# Substitutions in an antibody Fv against a DUF3343 protein

The target is a DUF3343 domain-containing protein from Tissierellia.

Target sequence: MNKYIVFHSTSLVFKSEKIIKDRNIDYKIIPTPKIYDQVYCGVCICIDEGNYNRVKKLLNDNYIEHYTG

Starting Fv, numbered sequentially along each chain: VH: QVKLVESGGGVVQPGRSLRLSCEASGFTSDVYADHWVRQAPGKGLEWVAVIFGKEGITYYADSVKGRFTISRDNSKNTVFMQMDSLRAEDTAVYYCHRIDFGLDDISSYWGQGTLVTVSS VL: DIQMTQSPSTLSASVGDRVTITCRASQFIGDDLAWYQQKPGKAPKLLIYKASTLQSGVPSRFSGSGSETHFTLTISSLQPDDVATYYCQEFKSVSFTFGQGTKVEIK

Predicted complex (target, then binder):
Amino acid sequence: MNKYIVFHSTSLVFKSEKIIKDRNIDYKIIPTPKIYDQVYCGVCICIDEGNYNRVKKLLNDNYIEHYTG
Amino acid sequence: QVKLVESGGGVVQPGRSLRLSCEASGFTSDVYADHWVRQAPGKGLEWVAVIFGKEGITYYADSVKGRFTISRDNSKNTVFMQMDSLRAEDTAVYYCHRIDFGLDDISSYWGQGTLVTVSS
Amino acid sequence: DIQMTQSPSTLSASVGDRVTITCRASQFIGDDLAWYQQKPGKAPKLLIYKASTLQSGVPSRFSGSGSETHFTLTISSLQPDDVATYYCQEFKSVSFTFGQGTKVEIK
Repeated sequence: MNKYIVFHSTSLVFKSEKIIKDRNIDYKIIPTPKIYDQVYCGVCICIDEGNYNRVKKLLNDNYIEHYTG
Repeated sequence: QVKLVESGGGVVQPGRSLRLSCEASGFTSDVYADHWVRQAPGKGLEWVAVIFGKEGITYYADSVKGRFTISRDNSKNTVFMQMDSLRAEDTAVYYCHRIDFGLDDISSYWGQGTLVTVSS
Repeated sequence: DIQMTQSPSTLSASVGDRVTITCRASQFIGDDLAWYQQKPGKAPKLLIYKASTLQSGVPSRFSGSGSETHFTLTISSLQPDDVATYYCQEFKSVSFTFGQGTKVEIK
């Protein structure tokens, strides 16, 4: 897994996890890299490169504000 | 029926250790966070620790960091808290609290609490 | 860390009164706020999540409002069953901080 998505809040991380998991997409929850954790939530979602664009589209379609590193 | 049951509380001297357990039963959700929340006698709720994600991500309140360890055994549907170097100010009822995350809602579940008393 | 400050600490009101409890966050939390009710000797019960969404089974006299850093819980007509301590909790950070609580009593 080598792509990650960051969020402003923990509640958005969990909502996003639910969406991703319901679609049976592989993911991990990891601590947010330190260069981002002053602005973003301290945890983020890590996605396989092959699923990255699919996940971003799912989050956009559900109006979940997110950012990429 | 969903249920959380805490155990492991008791009376101990300062500097000693206790291990709390929280057994979960009847849950069907797959995205949730498990917490320990404590309440000192006559005081408010204080968040202590959380564990979430399949990786077992943990965070701790500053007041317990380095002394308390939250963990889990998914095969037993049980969350633990190892409490080392206990202090008088750790005296509280300790609640197990699960937050389930649905698509459009959340659900909150609490155990009955287990009392920890730290005194000489 | 985010600090959550509730006011008042204690509130006494008559049956039928409109009751308002406030919660202020030390930083921007959007609508990532929940309200809980705790009766003596019982575990807390979720009333409201996402600042204003009423949990299933909670009486409609309860409502939540606010966003960003200022939030309110309102009981439109206080009932004897509403005697309890009320807590807010933020869902923005990984520490899920509680407010210190507001005790509501019947005078």

All structures and binding changes here come from computer prediction, not from experiment.

## Heavy-chain D30N and light-chain F91Y

Predicted binding is much weaker with D30N and F91Y. Heavy-chain D30 forms a salt bridge with target K18 and a backbone hydrogen bond with target K21, whereas neutral asparagine only grazes K21. Light-chain Y91 rests against target S11 but loses the backbone hydrogen bond that F91 makes there. Either loss could matter, and the starting Fv remains the working design.

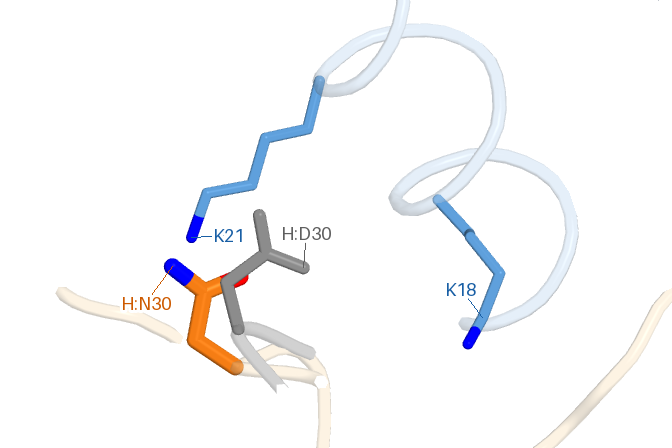
Heavy-chain D30N beside target K18 and K21, with the old side chain gray, the new one orange and target residues blue. Throughout, dashed lines are the polar contacts of just the one model drawn; a bond that most other predictions lack is treated as absent in the text.

## Heavy-chain F101I

F101I weakens predicted binding. Isoleucine still meets target F14 and also reaches S11, while heavy-chain L103 loses target K18. A flat ring may suit F14 better than a branched side chain does.

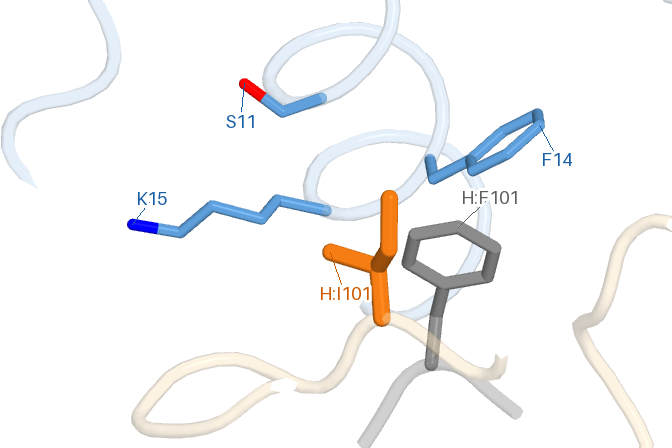
Heavy-chain F101I with target S11, F14 and K15.

## Light-chain K92H

K92H gives stronger predicted binding and enters the working design. Like lysine, histidine lies against target S9 and hydrogen-bonds to the backbones of H8 and T10, though another bond to T10 disappears. Elsewhere, heavy-chain D30 gains a salt bridge with target K21, which may help; the local contacts do not explain the gain.

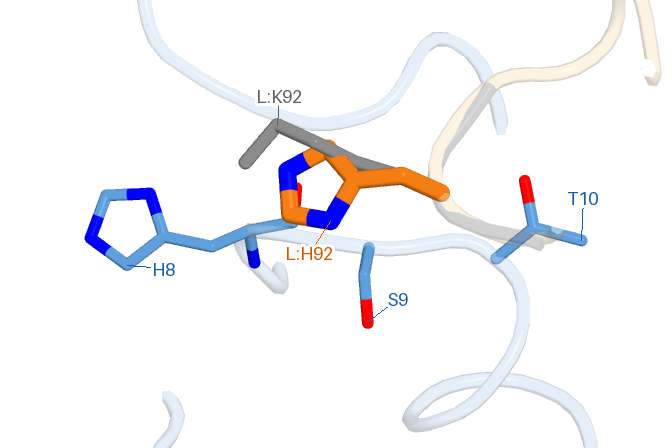
Light-chain K92H with target H8, S9 and T10.

## Heavy-chain G56N and F101Y

Together, G56N and F101Y strengthen predicted binding, and both are carried forward. Position 56 has no steady target contact before or after. Tyrosine keeps an aromatic ring against target F14 while adding a hydroxyl, and heavy-chain E55 now leans on target I29. Neither substitution can be credited alone.

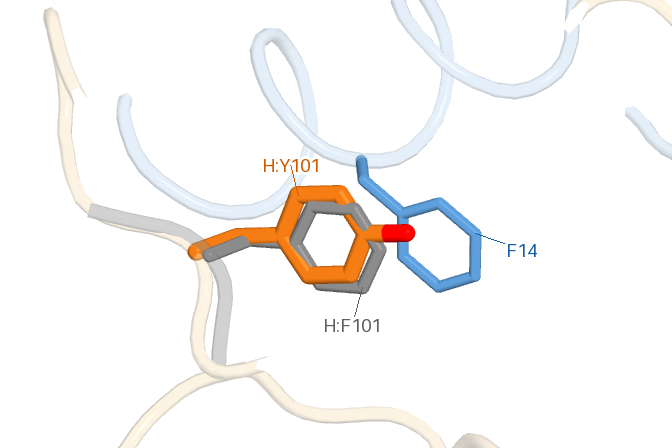
Heavy-chain F101Y beside target F14.

## Heavy-chain D30Q and light-chain V94P

This mutant is predicted to bind more weakly than the working design. Glutamine keeps the backbone hydrogen bond to target K21 but, being uncharged, gives up the salt bridges to K18 and K21. Proline contacts target T10 more fully than valine does. The lost charge is a plausible cause, though proline's rigidity may contribute.

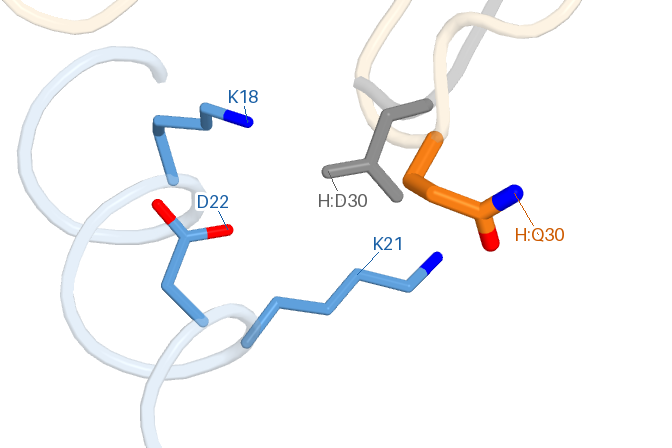
Heavy-chain D30Q with target K18, K21 and D22.

## Heavy-chain L103Q and light-chain F96Q

The two glutamines weaken predicted binding. Heavy-chain L103 touches target K15 and I19, while Q103 keeps only I19. Light-chain F96 sits against target T10, which Q96 hardly reaches. Polar amides seem to be poor replacements at one or both of these hydrophobic positions.

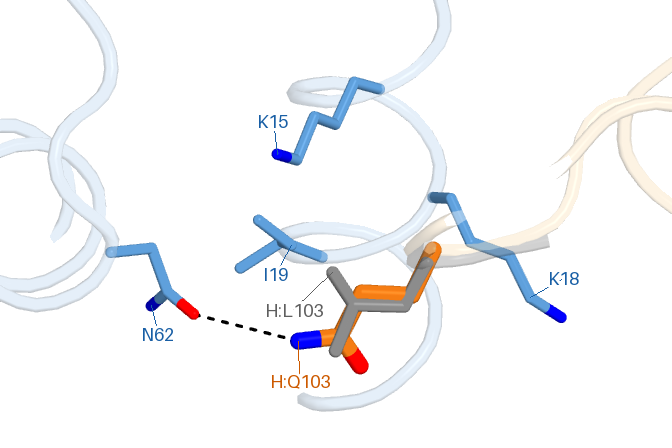
Heavy-chain L103Q with target K15, K18, I19 and N62.

## Heavy-chain S107E and light-chain D32E

Predicted binding is weaker with S107E and D32E. Heavy-chain position 107 makes no lasting target contact in either form, and light-chain E32 retains aspartate's hydrogen bonds to target S9 and S11. The contacts leave this result unexplained.

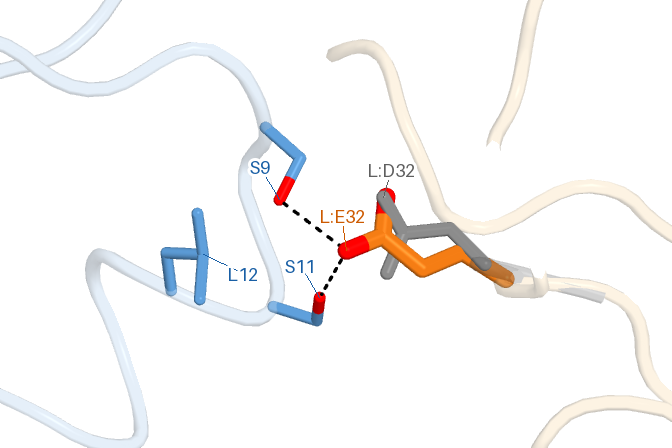
Light-chain D32E with target S9, S11 and L12.

## Heavy-chain I57V

I57V leaves predicted binding about the same and is not adopted. Valine, one carbon smaller, still touches target I29. Heavy-chain E55 and Y59 lose their packing against target I29 and V43, respectively, at no evident cost.

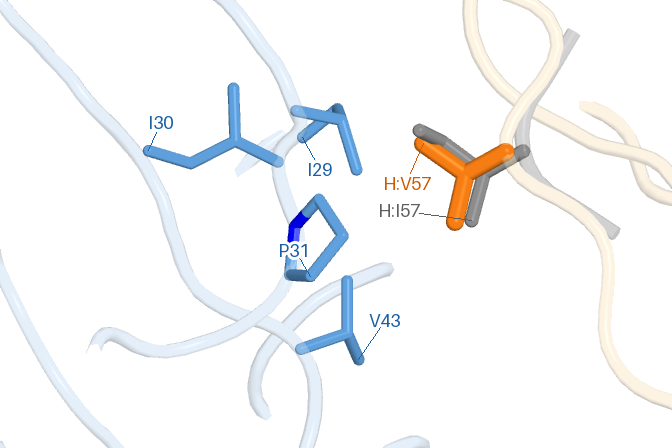
Heavy-chain I57V with target I29, I30, P31 and V43.

## Heavy-chain D30Y and light-chain V94D

This pair makes predicted binding far weaker. The mutant cannot be placed reliably on the target, so its contacts are unknown. Tyrosine lacks the charge for D30's salt bridges to target K18 and K21, and aspartate puts a charge where valine brushes target T10; either could be harmful.

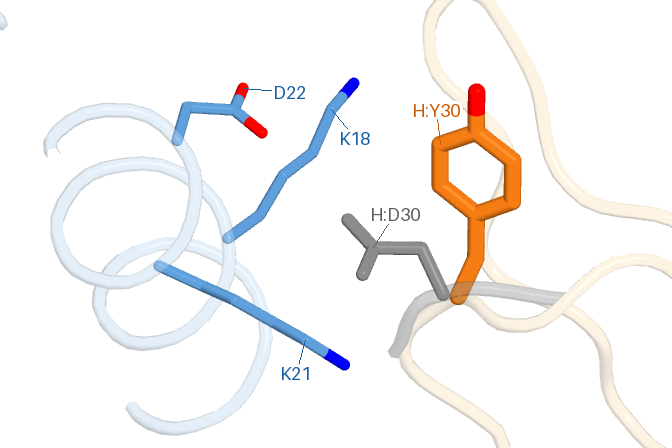
Heavy-chain D30Y with target K18, K21 and D22.

## Heavy-chain Y101I and light-chain F91Y

Much weaker predicted binding follows from Y101I and F91Y. Isoleucine touches target S11 and K15 as well as F14, but has no ring. Light-chain Y91 trades backbone hydrogen bonds to target T10 and S11 for simple contact with S11, and heavy-chain D30 loses its bridge to target K18. Both mutants carrying F91Y fare very poorly, which casts suspicion on it without isolating it.

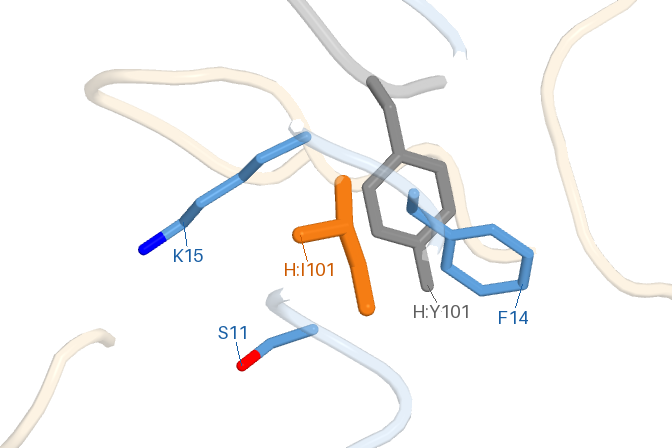
Heavy-chain Y101I with target S11, F14 and K15.

## Heavy-chain F52M and I57V

With F52M and I57V, predicted binding is stronger, and both join the working design. Methionine keeps target F14 and V43 but releases I29, while valine extends its position's contact from target I29 to I30 and P31. Heavy-chain D104 also gains a salt bridge with target K15.

Because I57V alone changes little, the gain probably depends on F52M, by itself or in combination. Flexible methionine may let the loop settle against the target's strand.

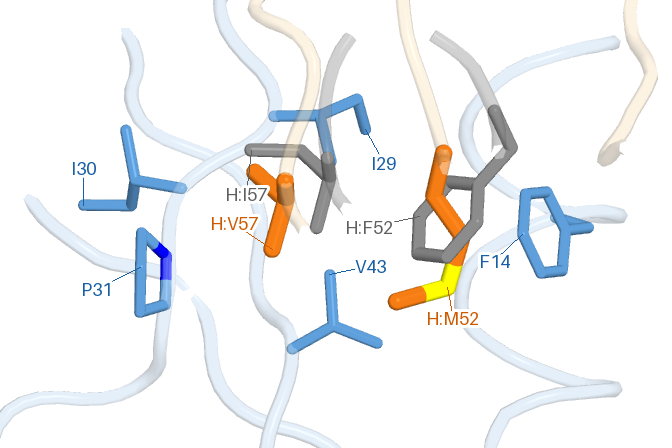
Heavy-chain F52M and I57V with target F14, I29, I30, P31 and V43.

## Heavy-chain S29D and A33T

S29D with A33T weakens predicted binding. D29 forms a new salt bridge with target K21, but neighbouring heavy-chain D30 loses its hydrogen bond and packing there. Threonine, like alanine, touches target F14, and its extra bulk or polarity may fit that ring less well.

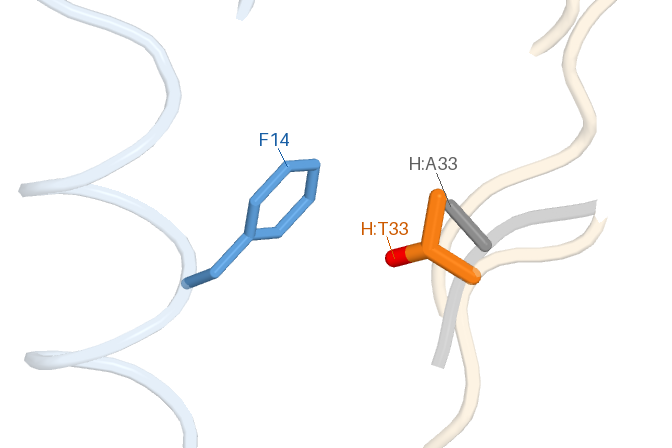
Heavy-chain A33T beside target F14.

## Heavy-chain L103T and light-chain Y49V

Binding is predicted to be weaker for this mutant. Leucine spans target K18 and I19, whereas the shorter threonine only skims K18. In the light-chain framework, V49 loses tyrosine's faint contact with target S11. The bridge from heavy-chain D104 to target K15 also disappears, suggesting a looser hold on the helix.

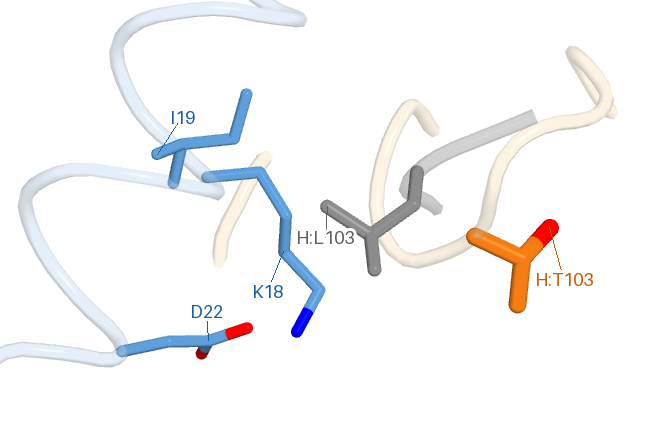
Heavy-chain L103T with target K18, I19 and D22.

## Heavy-chain G102N

Predicted binding is essentially unchanged by G102N, so the working design keeps glycine. Both residues make only glancing contact with target K18, and the added amide finds no steady partner on the target.

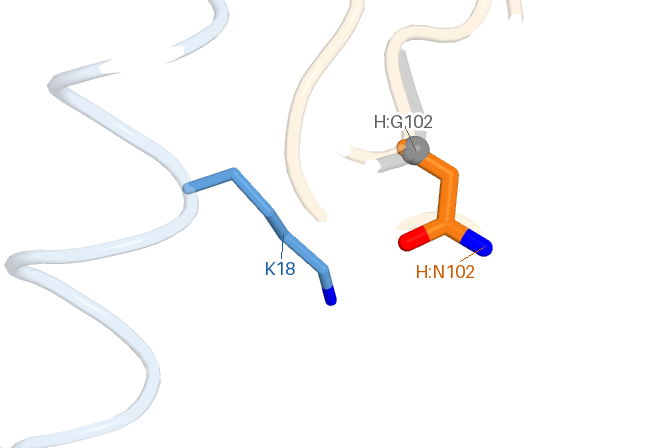
Heavy-chain G102N beside target K18.

## Heavy-chain L103E and light-chain H92L

L103E and H92L yield weaker predicted binding. Glutamate gives up leucine's contacts with target K18 and I19 without pairing with a nearby lysine, and heavy-chain D104 loses its bridge to target K15. Light-chain L92 keeps target S9 and T10 but loses the hydrogen bond to H8, which a nonpolar side chain cannot supply.

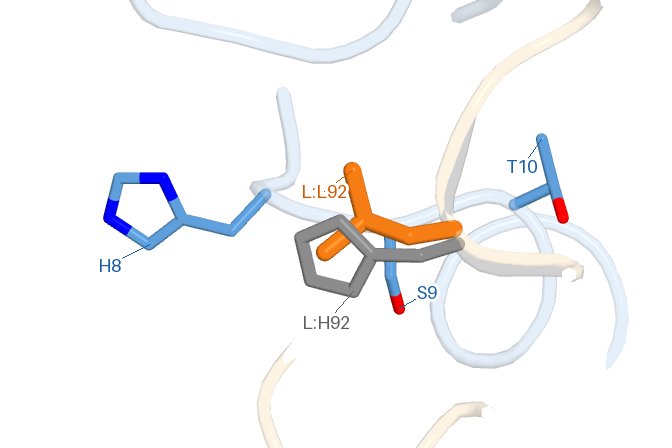
Light-chain H92L with target H8, S9 and T10.

## Heavy-chain S29D and D100L

This pair makes little difference to predicted binding and is set aside. D29 again bridges to target K21 while heavy-chain D30 lets go of it, so one aspartate seems merely to replace the other. Position 100 has no steady target contact either way. The comparison hints that A33T causes the loss in the earlier S29D mutant.

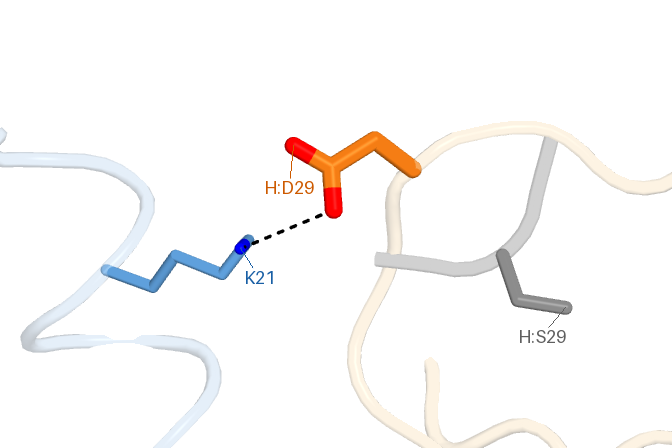
Heavy-chain S29D beside target K21, with the old binder laid onto the new pose.

## Heavy-chain E55D and Y101W

Predicted binding weakens with E55D and Y101W. The shorter aspartate retains contact with target K28 and I29, including the hydrogen bond to I29's backbone. Tryptophan keeps target F14 and adds S11, while light-chain backbone bonds to target T10 and S11 rearrange. The larger ring may crowd the site, but the contacts show no clear cause.

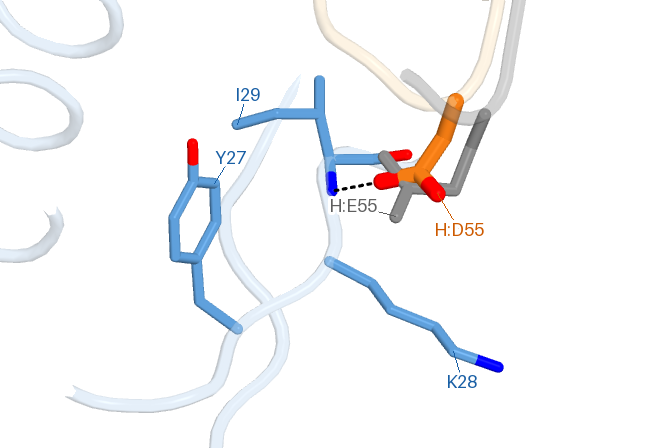
Heavy-chain E55D with target Y27, K28 and I29.

## Light-chain D32F and K50L

D32F and K50L leave predicted binding far weaker, with no trustworthy model of the complex. Phenylalanine cannot reproduce D32's hydrogen bonds to target S9 and S11. K50 scarcely meets target S11, so D32F is the likelier cause, though it is not tested alone.

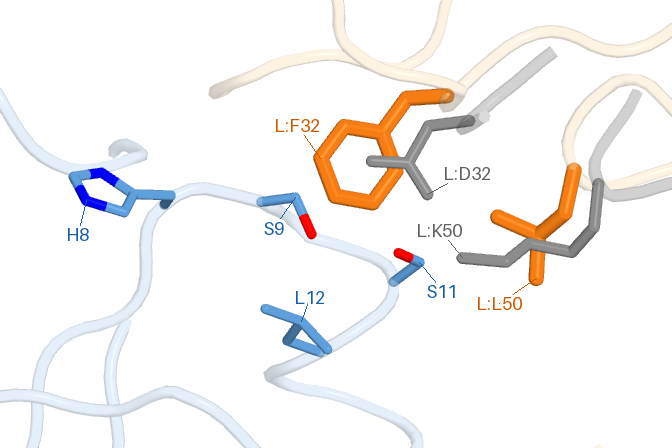
Light-chain D32F and K50L laid onto the working design's pose, with target H8, S9, S11 and L12.

## The final design

The best design carries light-chain K92H and heavy-chain F52M, G56N, I57V and F101Y. Its predicted binding is much stronger than the starting Fv's, and its interface is modelled with confidence.

Final sequence: VH: QVKLVESGGGVVQPGRSLRLSCEASGFTSDVYADHWVRQAPGKGLEWVAVIMGKENVTYYADSVKGRFTISRDNSKNTVFMQMDSLRAEDTAVYYCHRIDYGLDDISSYWGQGTLVTVSS VL: DIQMTQSPSTLSASVGDRVTITCRASQFIGDDLAWYQQKPGKAPKLLIYKASTLQSGVPSRFSGSGSETHFTLTISSLQPDDVATYYCQEFHSVSFTFGQGTKVEIK

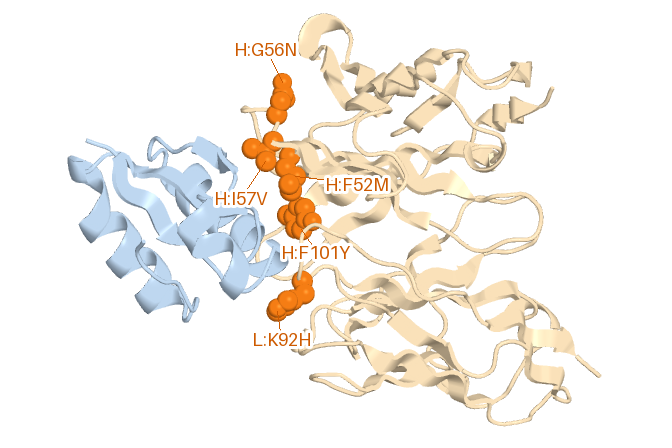
The final complex, with the target pale blue, the binder pale orange and the substituted side chains as orange spheres.

## What this target wants from a binder

Around target F14, the predictions favor heavy-chain tyrosine at 101, a small alanine at 33 and methionine at 52, paired with valine at 57 against target I29 to P31. Along the target's lysine-rich helix, they favor heavy-chain aspartates at 30, for K18 and K21, and at 104, for K15, with hydrophobic leucine at 103 over K18 and I19.

Target H8 to S11 appears best served by hydrogen bonds from light-chain D32, H92 and the backbone of F91, with light-chain F96 covering T10.

The predictions disfavor isoleucine at heavy-chain 101. Less certainly, since the evidence comes from paired substitutions, they argue against removing the charge at heavy-chain 30, making heavy-chain 103 polar, putting tyrosine at light-chain 91, or replacing the hydrogen-bonding side chains at light-chain 32 and 92 with hydrophobic ones.